Scientist: The target is a response regulatory domain-containing protein from Flavobacteriaceae.

Target sequence: MAENTRILVVDDDSGIGEMLKTLLEFYGFEVTVSEKPDETEEIIKEKNIDLVMLDMLISGVNGTDVCARLRKNEATSEIPILMMSALHDAGLKCRNAGANDFIAKPFEMEDLIAKINKILDKKESQS

Starting nanobody, numbered sequentially along its chain: QVQLVETGGGLVQPGGSLRLSCTASGFTFRDSVMNWVRQAPGKGLEWLSRISTYRGPAKYADSVKGRFTISRDNAKNTLYLQMNSLQPDDTAVYFCARGVLDLEDGEPYFDSWGQGTQVTVSS

Colleague: All structures and binding changes here are computed predictions rather than measurements.

Scientist: I'm tempted to drop the binder mutation Val100Ser. Would I miss a better binder?

Colleague: Yes, predicted binding improves, so it becomes the template, the design we build on. Valine at this CDR3 position only grazes target Phe26, while serine grazes Phe26 and Met109. A smaller, polar residue may suit this spot, but such faint contacts explain little.

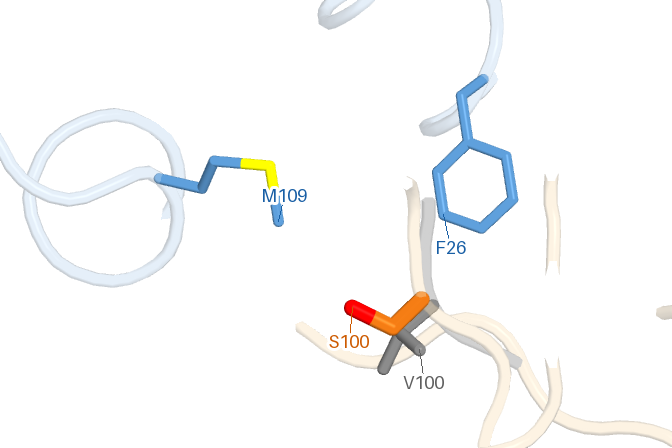
Val100Ser is shown near target Phe26 and Met109, with the old side chain gray, the new one orange and target residues blue. In every panel, a dashed line is a polar contact in that particular model; the text follows the consensus of the predictions, so the two can differ.

Scientist: Is Ser52Gly + Gly106Met an improvement or a regression?

Colleague: A predicted improvement, and both join the template. Position 52 in CDR2 still just brushes target Tyr27 and Gly28. In CDR3, methionine rests against target Thr22, which glycine hardly reached. Binder Thr53 gains a backbone hydrogen bond with target Tyr27, though binder Leu101 and Leu103 lose some packing. Added hydrophobic surface or a more flexible CDR2 could be responsible.

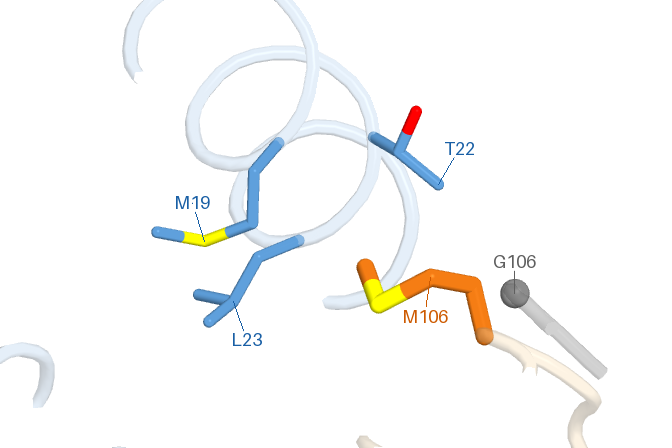
Gly106Met is shown with target Met19, Thr22 and Leu23.

Scientist: Could you say whether Thr53Val + Tyr54His is favourable?

Colleague: It is predicted to be neutral, so the template stays. In CDR2, valine keeps the backbone bond to target Tyr27 but lacks the hydroxyl that bonded to Asn117. Histidine trades tyrosine's contacts with target Asn117 and Asp121 for Thr5, Phe29 and Leu120, still bonding to Glu124. Gains and losses may cancel.

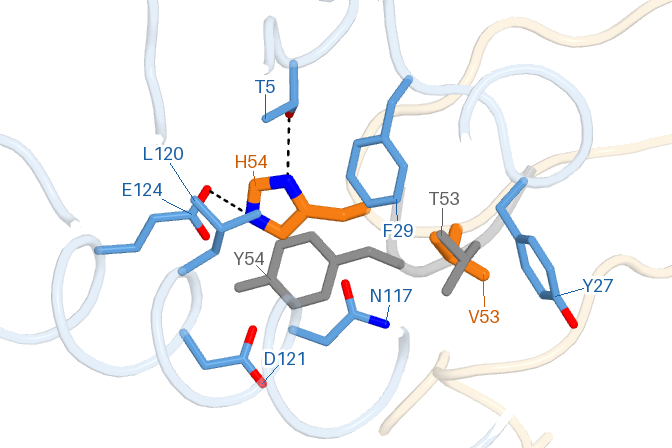
Thr53Val + Tyr54His is shown with target Thr5, Tyr27, Phe29, Asn117 and Glu124.

Scientist: Would skipping Tyr54His alone mean missing a better binder?

Colleague: No, modelled binding is about the same, and the template is unchanged. Tyrosine hydrogen-bonds to target Asp121 and Glu124, whereas histidine bonds to Thr5 and Glu124 and lies against Phe29 and Leu120. It looks like an even exchange between polar rings.

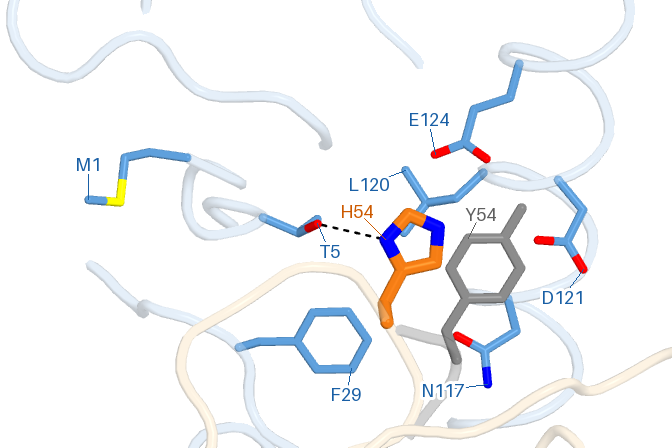
Tyr54His is shown with target Thr5, Phe29, Leu120, Asp121 and Glu124.

Scientist: Does Arg30Lys + Asp31Tyr improve on the template or fall behind?

Colleague: It falls behind in predicted binding and is set aside. In CDR1, lysine preserves the salt bridge to target Asp121 but loses arginine's packing on Asn117. Tyrosine lies against target Ala114, Asn117 and Lys118 without aspartate's hydrogen bond to Asn117. Binder Tyr54 also loses its bond to target Asp121. Extra bulk seems a poor substitute for this polar network.

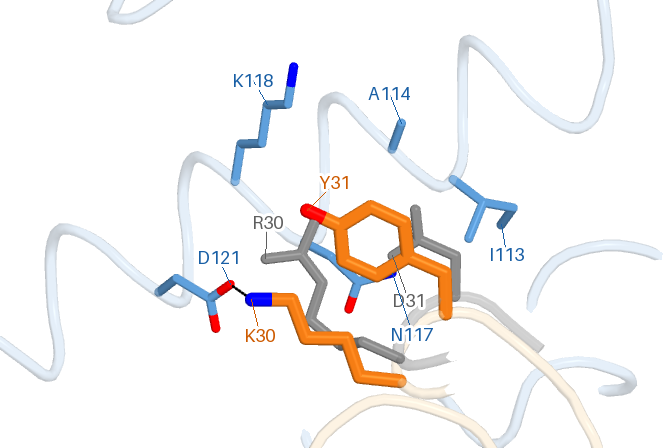
Arg30Lys + Asp31Tyr is shown with target Ala114, Asn117, Lys118 and Asp121.

Scientist: Is Asp31Gln + Gly56Ala a favourable change?

Colleague: No, the prediction is unfavourable, so we keep the template. The longer, uncharged glutamine gives up aspartate's bond to target Asn117 and its close fit against Ile113 and Ala114. Binder Arg30 also loses its salt bridge. Position 56 in CDR2 has no lasting target contact either way, so disruption of CDR1 is the likelier cause, though it isn't isolated.

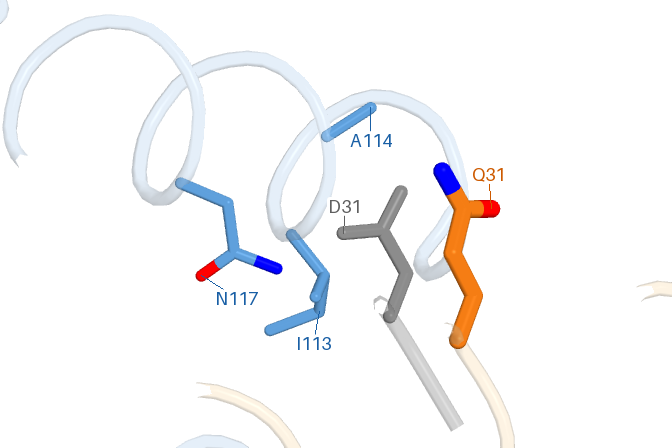
Asp31Gln is shown with target Ile113, Ala114 and Asn117.

Scientist: I'm inclined to leave out Thr53Gln. Would that be a loss?

Colleague: No, drop it; predicted binding declines sharply. Threonine nestles among target Tyr27, Phe29 and Ile113 while bonding to Asn117. With glutamine, the binder cannot be placed reliably. The longer side chain may not fit, but there are no dependable contacts to confirm that.

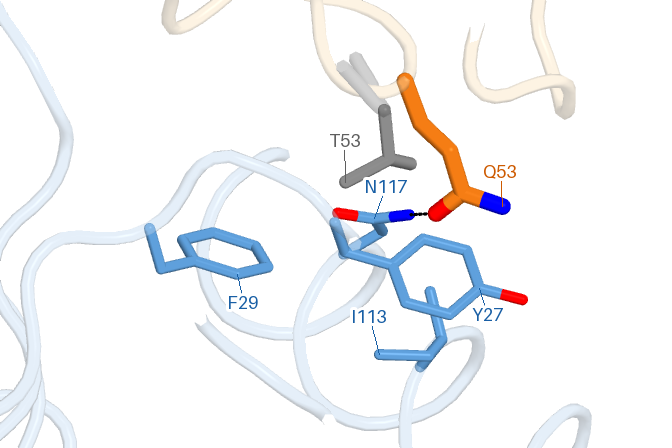
Thr53Gln is shown with target Tyr27, Phe29, Ile113 and Asn117.

Scientist: Is Tyr54His + Gly99Ala an advance or a setback?

Colleague: Neither; it is predicted to perform on par, and the template holds. Histidine again turns toward target Thr5, Phe29 and Leu120. In CDR3, alanine's methyl group meets target Phe26, which glycine only skims, with no evident benefit.

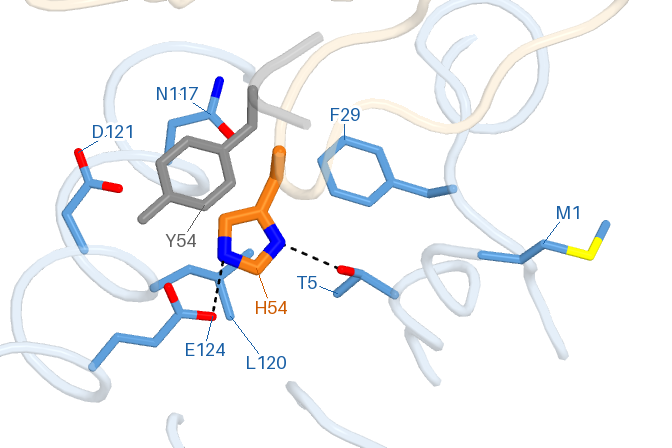
Tyr54His is shown with target Thr5, Phe29, Leu120 and Glu124.

Scientist: Would Tyr54His + Gly56Ala favour binding?

Colleague: Yes, it is predicted to, and this becomes the template. Histidine bonds to target Thr5 and Glu124 as before, and binder Arg55 gains a salt bridge to target Asp50, although binder Asp31 and Thr53 shed some packing. Since Tyr54His alone is neutral, Ala56 appears to make the difference in its presence. Alanine has no stable target contact, so it may act by restricting the loop's shape.

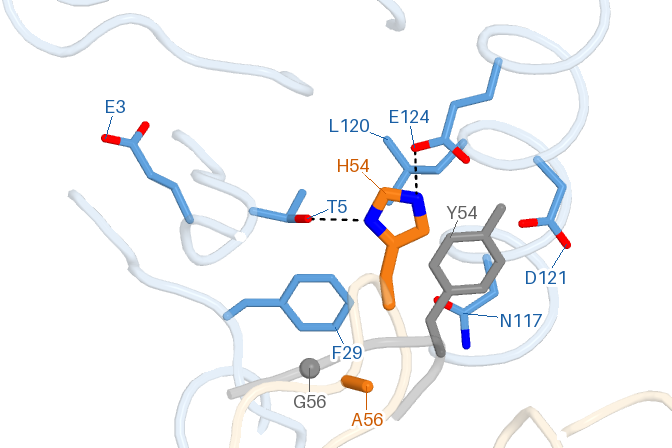
Tyr54His + Gly56Ala is shown with target Glu3, Thr5, Phe29, Leu120 and Glu124.

Scientist: If I discard His54Tyr + Gly99Ala, do I miss a better binder?

Colleague: No, discard it; expected binding is far weaker. Tyrosine lies against target Phe29, Asn117, Leu120 and Asp121 but lacks histidine's hydrogen bonds, and binder Arg55 loses its bridge to target Asp50. Alanine again meets target Phe26. Because Gly99Ala is tolerated in an earlier step, I suspect tyrosine suits the Ala56 loop poorly.

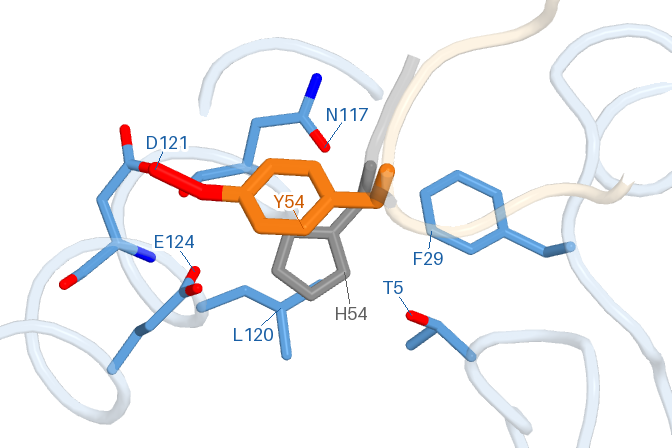
His54Tyr is shown with target Thr5, Phe29, Asn117, Leu120, Asp121 and Glu124.

Scientist: Is Arg30Ala + Val33Ile an improvement or a regression?

Colleague: A large predicted regression, so neither is kept. Alanine cannot form arginine's salt bridge to target Asp121, and isoleucine adds bulk where CDR1's valine fits against target Phe26 and Tyr27. Either could matter, and no trustworthy bound arrangement emerges to show what happens.

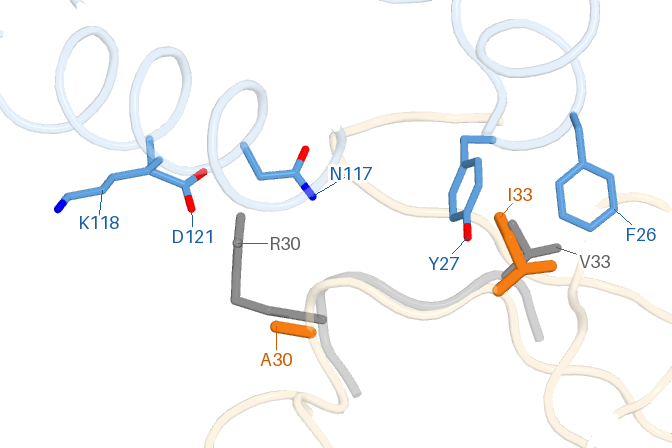
Arg30Ala + Val33Ile is shown with target Phe26, Tyr27, Asn117 and Asp121.

Scientist: Could you say whether Gly99Met helps binding?

Colleague: It is predicted to hurt, and glycine stays. Methionine makes fuller contact with target Phe26, but binder His54 loses packing on target Thr5, as does binder Met106 on target Met19. With alanine tolerated here, the larger side chain may be nudging the binder out of position.

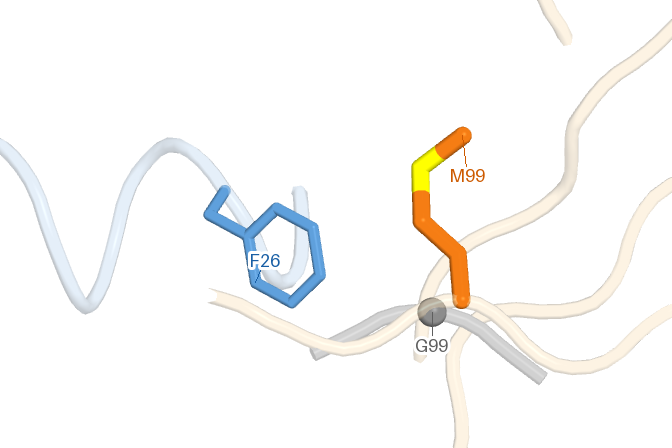
Gly99Met is shown with target Phe26.

Scientist: I'm tempted to drop Asp31Pro + Thr53Val. Would I be passing up a gain?

Colleague: No, drop it; computed binding falls steeply. Both positions lose their hydrogen bonds to target Asn117. Proline makes only glancing contacts, while valine sits against target Tyr27 and Phe29. Valine is tolerated in an earlier step that retains Asp31, so the trouble may be proline's rigid backbone or losing both bonds together.

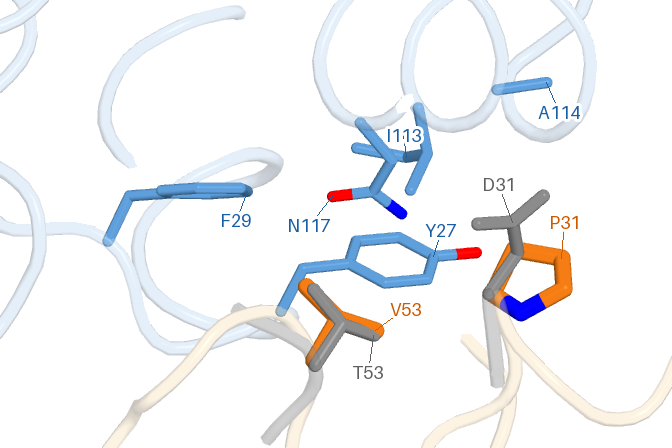
Asp31Pro + Thr53Val is shown with target Tyr27, Phe29, Ile113, Ala114 and Asn117.

Scientist: Does Arg30Tyr + Arg55Tyr move binding forward or back?

Colleague: Far back, by prediction, so the template stands. The salt bridges to target Asp121 and Asp50 disappear, with the tyrosines hydrogen-bonding to Asp121 and Glu124 instead. Binder His54 also loses both its hydrogen bonds. Neutral rings seem unable to replace positive charges against this acidic surface, though each mutation's share is unknown.

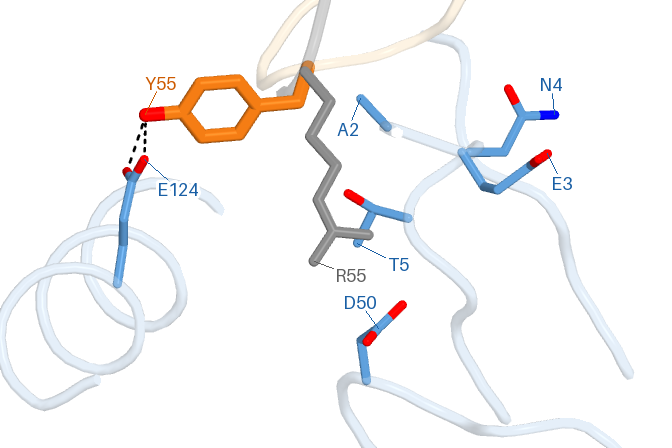
Arg55Tyr is shown with target Thr5, Asp50 and Glu124.

Scientist: Is Pro57Gly + Met106Val favourable?

Colleague: No, it is predicted to be strongly unfavourable and isn't adopted. In CDR2, glycine swaps proline's packing on target Gly28 for a backbone hydrogen bond to Asn4. Valine reaches only target Thr22, whereas methionine spans Met19, Thr22 and Leu23. A looser loop and reduced hydrophobic coverage could both contribute.

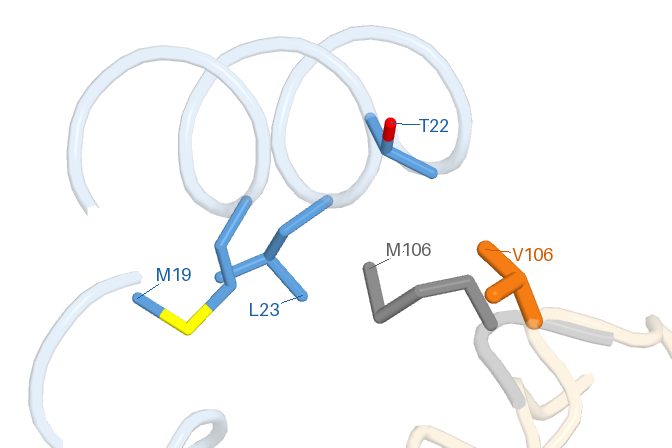
Met106Val is shown with target Met19, Thr22 and Leu23.

Scientist: Which design is best overall?

Colleague: The one carrying Ser52Gly + Tyr54His + Gly56Ala + Val100Ser + Gly106Met. It is predicted to bind far better than the start, with a confidently modelled interface.

Its sequence is: QVQLVETGGGLVQPGGSLRLSCTASGFTFRDSVMNWVRQAPGKGLEWLSRIGTHRAPAKYADSVKGRFTISRDNAKNTLYLQMNSLQPDDTAVYFCARGSLDLEDMEPYFDSWGQGTQVTVSS

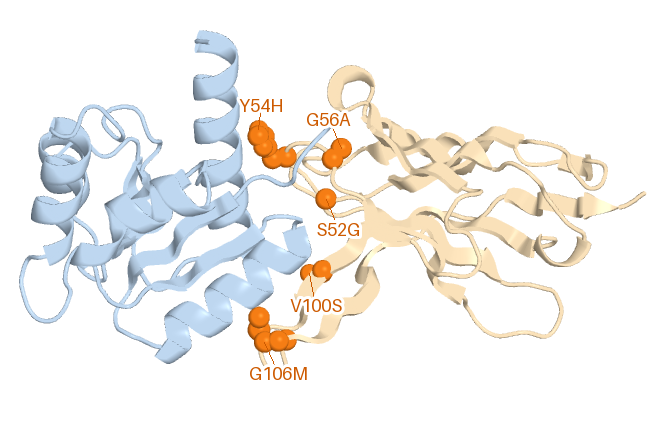
The final complex is shown with the target pale blue, the binder pale orange and side chains that differ from the start as orange spheres.

Scientist: What does this target want from a binder?

Colleague: The predictions favour hydrophobic cover for the target helix running through Met19 to Tyr27, supplied by binder Val33, Leu101, Pro108 and the long Met106. They also favour arginines at binder positions 30 and 55, facing target Asp121 and Asp50, and short polar side chains at 31 and 53, aspartate and threonine, bonding to target Asn117. Binder His54 links target Thr5 and Glu124, but shows an advantage only alongside binder Ala56.

They argue against long side chains at binder positions 53 and 99. On the less certain evidence of paired mutations, they also discourage removing those positive charges, replacing Asp31 or Pro57, or shortening Met106.